Side-chain replacements in a nanobody designed against a bacterial DUF1778 domain-containing protein

Target, a bacterial DUF1778 domain-containing protein: MATTVNFTGAVDRDLLKRAKIIAAKTDTSVNALFNAELRHLVETFEAAEATGNQNYRRLLDFSLGRLAGDEAMRALGIDSEEDLFLLMAQAHLPMPRLPDAVTGDMVEQLKSLAG

Starting nanobody, numbered sequentially along the chain: QVQLQESGGGLVQAGGSLRLSCAASGGTIINFDMAWFRQAPGKAREFAAGINAGDGSTDYEDSVKGRFTISRDNAKNTMYLQMNSLKPEDTAVYYCAADLRVFPIPLEELRNARYWGKGTQVTVSS

The predicted pose of the binder on its target:
């Protein structure tokens, strides 16, 4: 029988404010959203561990900022950032927080591709 | 950047054996799901054998089960297909396929893999 417990954590103030707005708009709760994302993470990690497949672990390290993008690509054995971003989307993992200078370069790169 | 190169194909008489190799560069094969597909003249490419990333578990198409053995040598970054008791219906171009997956999937789904070799011809004469 499943039970719930409380836990306390620190959360980015702006992120929590935006999550509360999303929860209200979609008629759910921040708690429900949080538990859904946590379940996904736990189940995905455990499934990957059971097979010995290290790819989810490497994507998680990238998402947490423990690997740079080029380090993640080398560990995964891929040669394009587009493939890395596709794999992150498949894994349902958020992109790591980037320094403002890197973020600006990425925005300019995307603008140039859009023409 | 991952490149796959098959070798070991050729002409062999029915009942004979061949060992195919798929050498990989630009990637580490333990991280990839890999498979052999084959395509007979005028037919669709079909799954023959596959091996999962990580634990190395294998799967085989029914018509080759017991005769073909897939394996890999991680130190040489090479996958192999040992083909015994060959039959004329095994005549085909054999392709090495590889892809990196986040979630476990049936190895037959590697028909949509990102990385493919150019193929090696196997011809089994009666």
């Amino acid at each position: 029988m499943a039970t719930t417990v409380n836990f306390t954590g620190a959360v980015d103030r702006d992120l929590l404010k935006r999550a509360k707005i999303i929860a209200a708009k979609t008629d759910t709760s921040v708690n429900a959203l949080f538990n859904a994302e946590l379940r996904h993470l736990v189940e995905t990690f455990e499934a990957a561990e059971a097979t010995g497949n290290q790819n989810y672990r490497r994507l998680l390290d990238f998402s947490l900022g423990r690997l740079a993008g080029d380090e993640a690509m080398r560990a995964l054995g891929i040669d394009s950032e587009e493939d890395l971003f596709l794999l992150m989307a498949q894994a349902h993992l958020p992109m790591p927080r980037l320094p403002d200078a890197v973020t600006g370069d990425m925005v300019e790169q995307l603008k140039s591709l859009a023409g | 950047q991952v490149q796959l190169q098959e070798s070991g194909g050729g002409l062999v008489q029915a009942g004979g054996s061949l060992r195919l190799s798929c050498a990989a560069s630009g990637g580490t094969i333990i991280n990839f799901d890999m498979a052999w597909f084959r395509q007979a003249p005028g037919k669709a490419r079909e799954f023959a054998a596959g091996i999962n990333a990580g634990d190395g578990s294998t799967d085989y198409e029914d018509s080759v089960k017991g005769r073909f053995t897939i394996s890999r040598d991680n130190a040489k970054n090479t996958m192999y297909l040992q083909m015994n008791s060959l039959k004329p219906e095994d005549t085909a171009v054999y392709y090495c396929a590889a892809d990196l997956r986040v979630f476990p999937i049936p190895l037959e789904e590697l028909r949509n893999a990102r990385y493919w070799g150019k193929g090696t011809q196997v011809t089994v004469s009666s």

All structures and effects on binding described here were computed from a prediction model's assessment of the interface, and none was measured.

1. The first mutant combined N31M in the binder's CDR1, A53L in CDR2, and F103P and P104L in CDR3. The starting design, which served as the baseline, had no reliable placement on the target, so the original residues had no assignable contacts. The modelled interface deteriorated. The mutant could not be placed reliably either, leaving no structural explanation, and it was dropped.

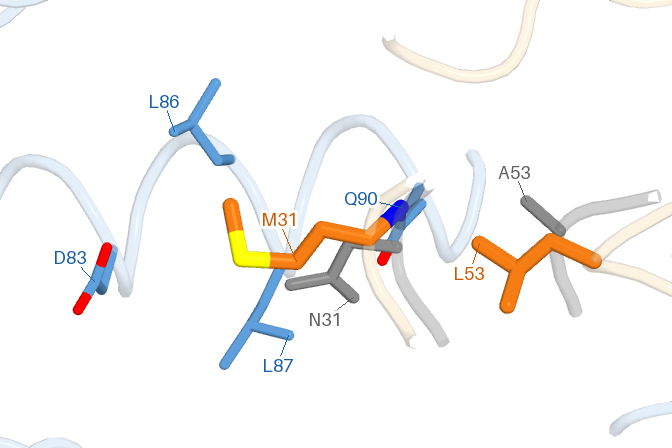
N31M and A53L near target D83, L86, L87 and Q90, with the old binder laid onto the new pose (old side chains gray, new ones orange, target residues blue). Here and below, any dashes link polar atoms that lie close in one sampled model; the discussion ignores those that don't recur across predictions.

2. V102L and F103K were made in CDR3 of the starting design, where neither old residue had defined partners. The modelled interface improved, and this mutant became the baseline. L102 packed against target N55, L59, Q90 and A91, while K103 only grazed T44, A47, A48 and N53. The longer leucine may have anchored the loop on this partly nonpolar helical surface, although the replacements were not tested separately.

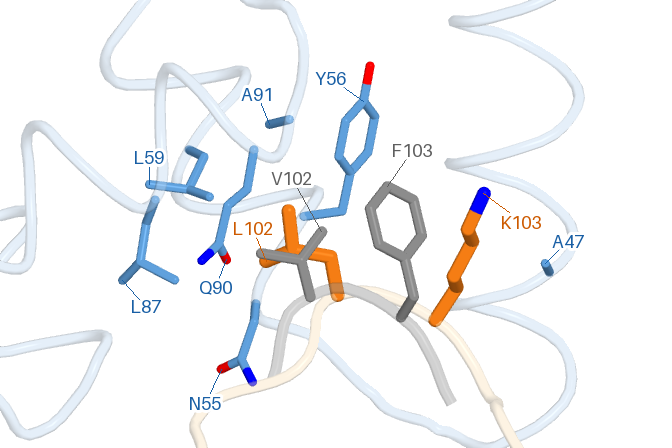
V102L and F103K with target A47, N55, Y56, L59, L87, Q90 and A91.

3. P104I replaced a CDR3 proline that rested on target A47 and T51. The modelled interface improved, and the replacement was carried forward. I104 packed against target A50 and T51, and binder R101 also settled on T51. The backbones of binder V2 and G26 gained hydrogen bonds to target D83 and the D79 backbone, respectively, while binder N31 lost its contacts with R58, A75 and L76. A branched hydrocarbon probably suited the methyl groups of alanine and threonine, and removing the proline ring may have let the loop adjust.

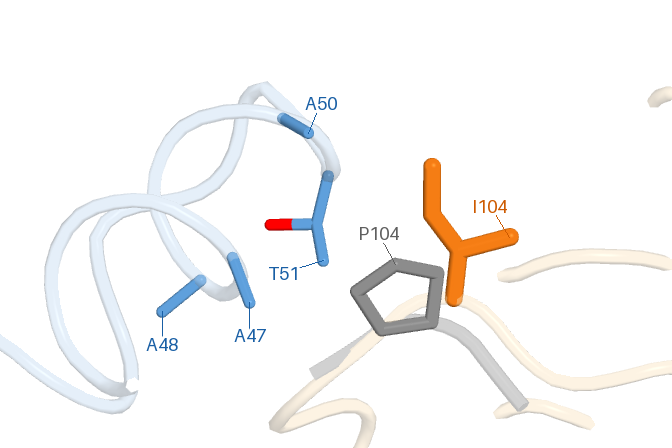
P104I with target A47, A48, A50 and T51.

4. This mutant carried G27Q in CDR1 with L100E, I104Y and Y115H in CDR3. In the baseline, G27 brushed target G77 and I78, L100 packed against N55 and L87, I104 covered A50 and T51, and Y115 lay against D83 and hydrogen-bonded to it. The modelled interface deteriorated sharply, and no dependable binding mode remained. Placing a glutamate beside the nonpolar target L87 was one plausible cost, but its share could not be separated from the others.

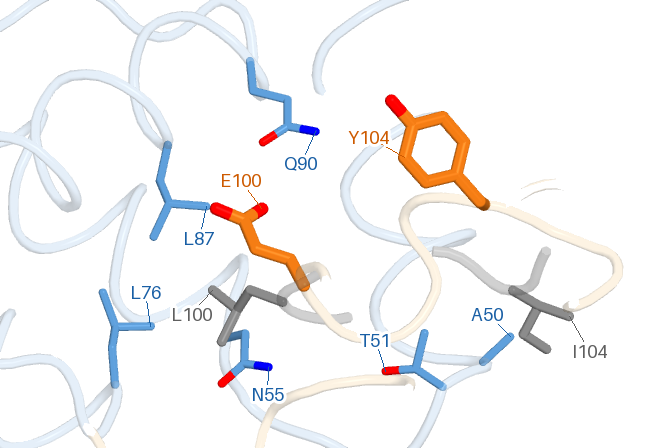
L100E and I104Y, laid onto the baseline pose, with target A50, T51, N55, L76, L87 and Q90.

5. G26F put an aromatic ring on a CDR1 glycine whose backbone hydrogen-bonded to that of target D79. The modelled interface deteriorated, and the binder's position became uncertain. Glycine permits close approach and unusual backbone angles, either of which this pairing may have required, and it stayed in the baseline.

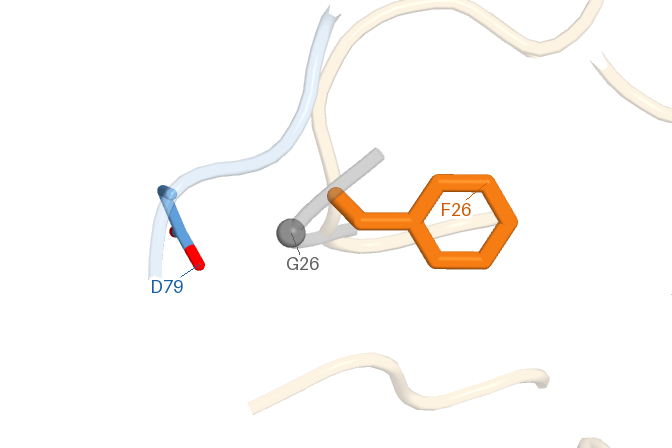
G26F, laid onto the baseline pose, with target D79.

6. G26P was paired with R114S in CDR3. G26 made the backbone bond to target D79, while R114 lay against L86 and hydrogen-bonded to Q90. A large deterioration of the modelled interface followed, with no reliable placement. Proline restricts the backbone and lacks an amide hydrogen, and serine was probably too short to reach the arginine's partners, so either replacement could have contributed.

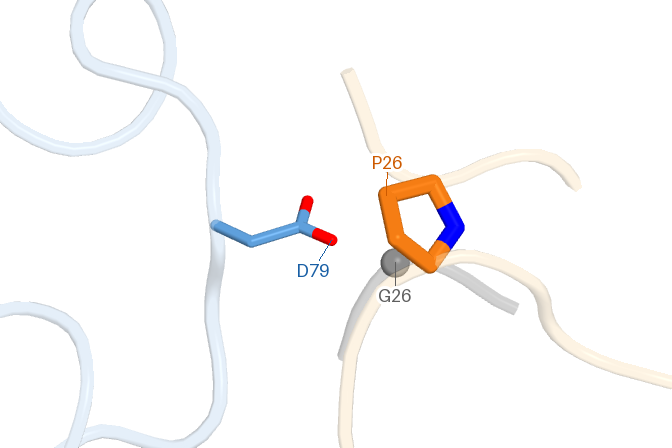
G26P with target D79.

7. R114K exchanged the arginine that contacted target L86 and Q90 for another positive residue. The modelled interface deteriorated, so arginine was retained. K114 only skimmed L86 and made no bond to Q90. Elsewhere, binder L100 gained packing against target L76, and binder T28 lost its packing against G77. Charge alone appeared insufficient here, perhaps because arginine's broad guanidinium group offered better reach and more contact surface.

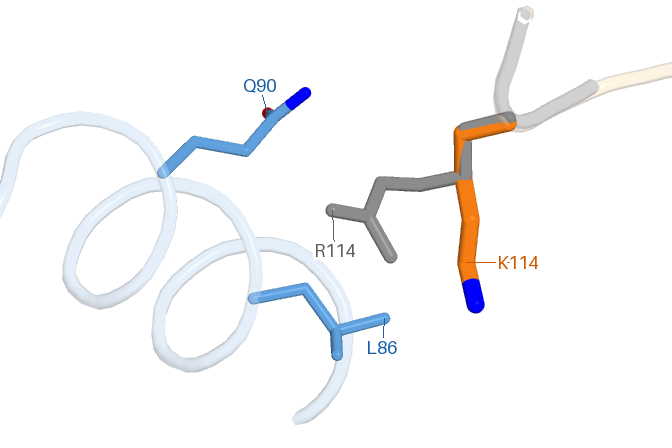
R114K with target L86 and Q90.

8. I104T introduced a smaller, polar side chain where isoleucine covered target A50 and T51. The result was a poorer modelled interface. T104 kept T51 but lost A50, the backbone bonds from binder V2 and G26 disappeared, and binder N31 regained its contacts with target R58, A75 and L76. This largely reversed the rearrangement in mutant 3, suggesting that isoleucine's nonpolar bulk mattered beyond the mere removal of proline.

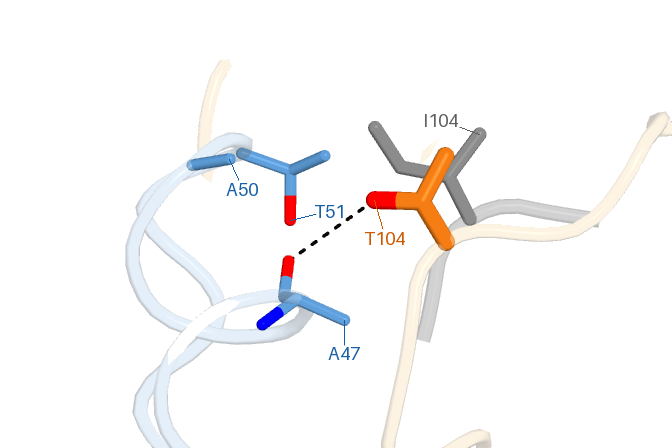
I104T with target A47, A50 and T51.

9. G27Y and T28V in CDR1 were combined with R101H and Y115R in CDR3. G27 had lightly touched target G77 and I78, and T28 had packed against G77 and paired with its backbone. R101 had rested on T51 and bonded through its own backbone to N53 and N55, while Y115 had engaged D83. The modelled interface deteriorated, and the mutant had no well-defined pose. Tyrosine may have crowded the target loop around G77, but no single cause could be assigned.

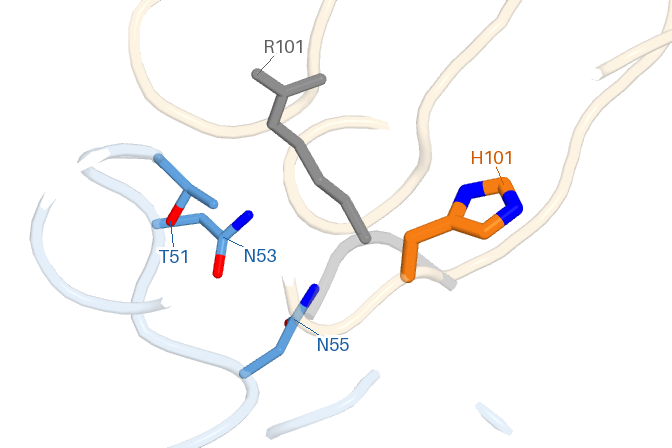
R101H with target T51, N53 and N55.

10. D99L and I104P altered a CDR3 aspartate in marginal contact with target Q90 and the isoleucine on A50 and T51. The modelled interface deteriorated greatly, leaving no trustworthy contacts. Mutant 2 had adopted a defined pose with P104 and differed from this one only at position 99, which implicated D99L. The aspartate's faint target contact did not explain this, though it may have supported the shape of CDR3.

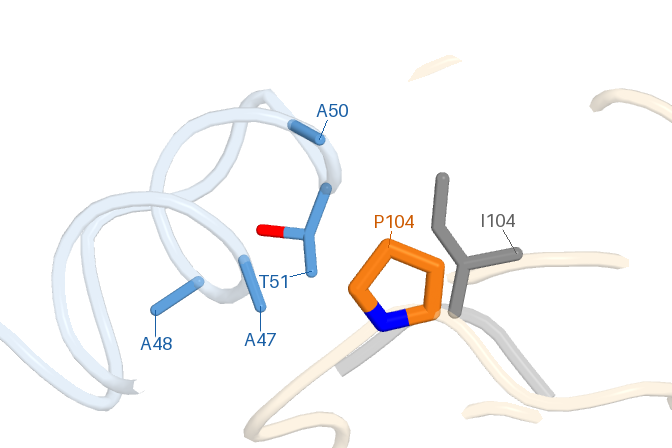
I104P with target A47, A48, A50 and T51.

11. R101K and K103S were made together in CDR3. R101 had packed against target T51 with backbone bonds to N53 and N55, and K103 had grazed A47 and T51. The modelled interface deteriorated. K101 preserved the T51 and N55 contacts but lost the bond to N53, S103 remained as loosely engaged as the lysine, and binder L100 gained packing against target L76. The missing N53 bond was a possible cause, although neither replacement was isolated.

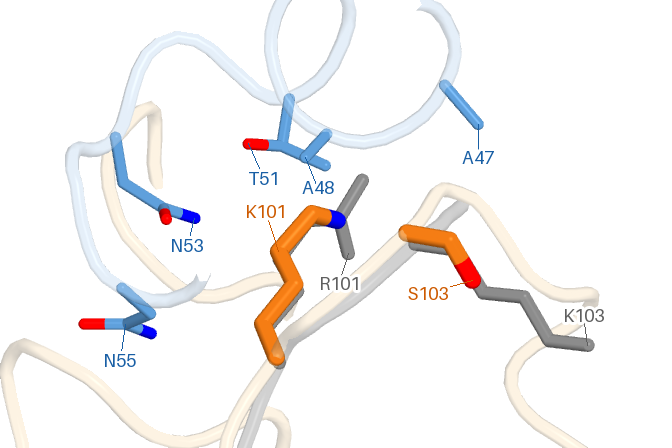
R101K and K103S with target A47, A48, T51, N53 and N55.

12. Y115E replaced the CDR3 tyrosine that lay against target D83 and hydrogen-bonded to it. This replacement alone made the modelled interface deteriorate severely, and the binder could no longer be placed with confidence. Glutamate removed both the ring and the hydroxyl donor, and its negative charge probably repelled D83.

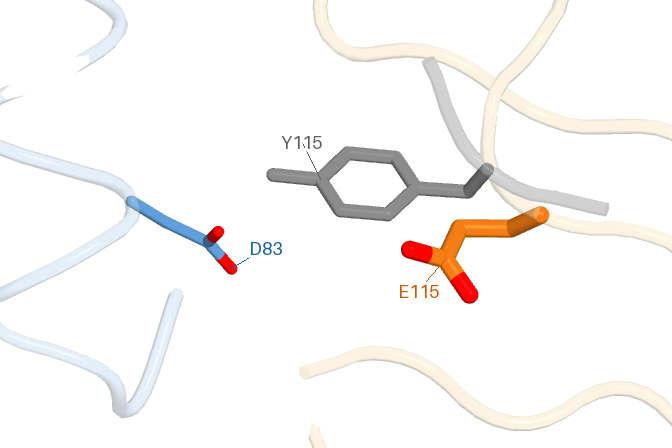
Y115E with target D83.

13. This mutant combined T28D, R101I, L102F and Y115F. In the baseline, still mutant 3, T28 paired with target G77, R101 contacted T51, N53 and N55, L102 packed against N55 and L59, and Y115 bonded to D83. The modelled interface deteriorated markedly, and no reliable pose emerged. Phenylalanine at 115 lacked the hydroxyl for bonding to D83, and at 102 it may have been too bulky, but the individual effects remained unresolved.

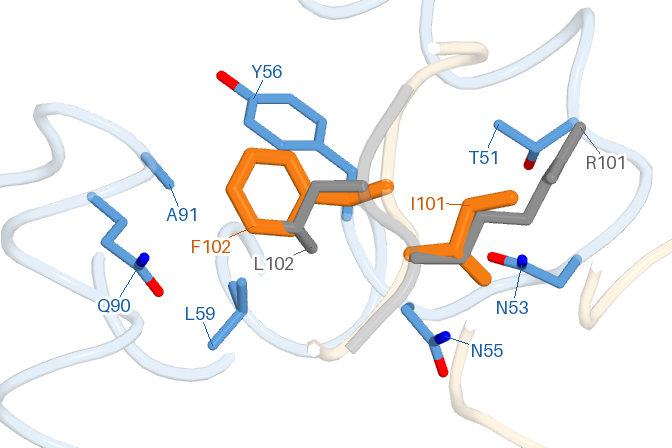
L102F and R101I with target T51, N53, N55, Y56, L59, Q90 and A91.

14. R101Q placed a neutral amide where arginine packed against target T51 and made backbone bonds to N53 and N55. The modelled interface improved, giving a new baseline. Q101 kept those contacts and added a hydrogen bond to N53, while binder L102 gained packing against target Y56. Glutamine can both donate and accept hydrogen bonds, which probably made it a better partner for this loop asparagine.

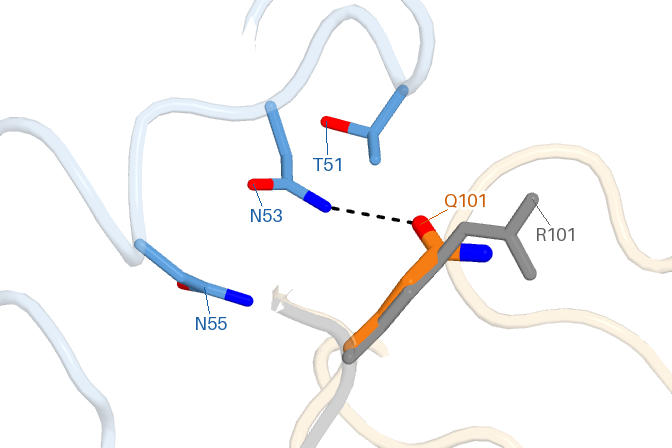
R101Q with target T51, N53 and N55.

15. I30S in CDR1 accompanied L100Y, K103F and E108R in CDR3. L100 had packed against target N55 and L87, and K103 now rested on A47, whereas I30 and E108 had no consistent target contact. The modelled interface improved, and all four replacements were kept. Y100 packed against target N55, L76, I78 and L87 and hydrogen-bonded to N55 and the L76 backbone. F103, the starting residue restored, covered T44, A47 and A48, while S30 and R108 found no steady partners. Binder N31 gained a bond to target N55, Q101 lost its backbone bond to N55, and L102 traded Y56 for L87. The two aromatic rings probably filled nonpolar surface more fully, although the combined mutant could not establish their separate contributions.

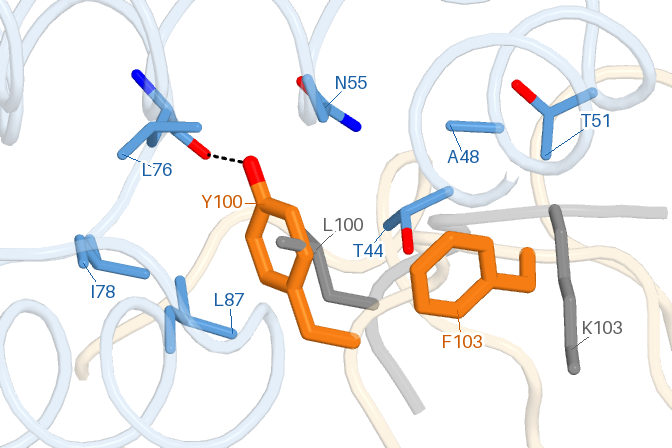
L100Y and K103F with target T44, A48, T51, N55, L76, I78 and L87.

Mutant 15 was the best design overall, differing from the start by I30S, L100Y, R101Q, V102L, P104I and E108R. Its modelled interface was greatly improved over the starting one, though predicted with only moderate confidence.

Final nanobody: QVQLQESGGGLVQAGGSLRLSCAASGGTISNFDMAWFRQAPGKAREFAAGINAGDGSTDYEDSVKGRFTISRDNAKNTMYLQMNSLKPEDTAVYYCAADYQLFIIPLRELRNARYWGKGTQVTVSS

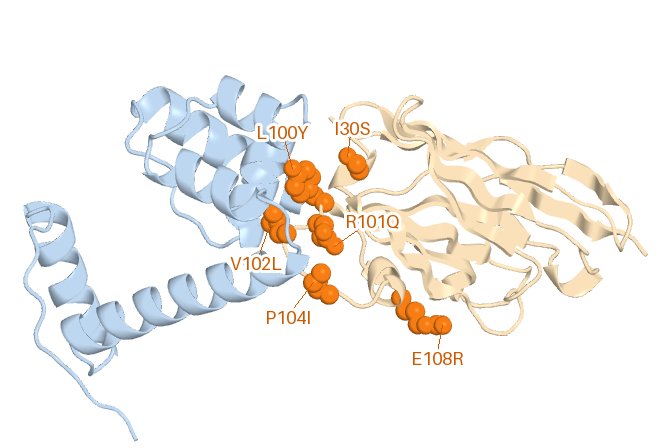
The whole final complex, with the target pale blue, the binder pale orange and side chains that differ from the start as orange spheres.

The predictions favored a binder whose CDR3 positions 100 to 104 covered the target's helical surface with mostly nonpolar side chains and well-placed hydrogen bonds. The preferred set was a hydroxyl-bearing aromatic at 100 for target N55, L76, I78 and L87, a neutral amide at 101 for N53, leucine at 102 near L59 and L87, phenylalanine at 103 over T44, A47 and A48, and a branched hydrocarbon at 104 on A50 and T51. Further support came from binder R114 on target L86, from binder Y115 and the V2 backbone bonding to D83, and from the backbones of binder Q1, G26 and T28 along the target loop from G77 to D79. The predictions disfavored a bulky ring in place of glycine at binder position 26, proline or threonine at 104, lysine at 114, probably leucine at 99, and especially a negative charge at 115 facing target D83.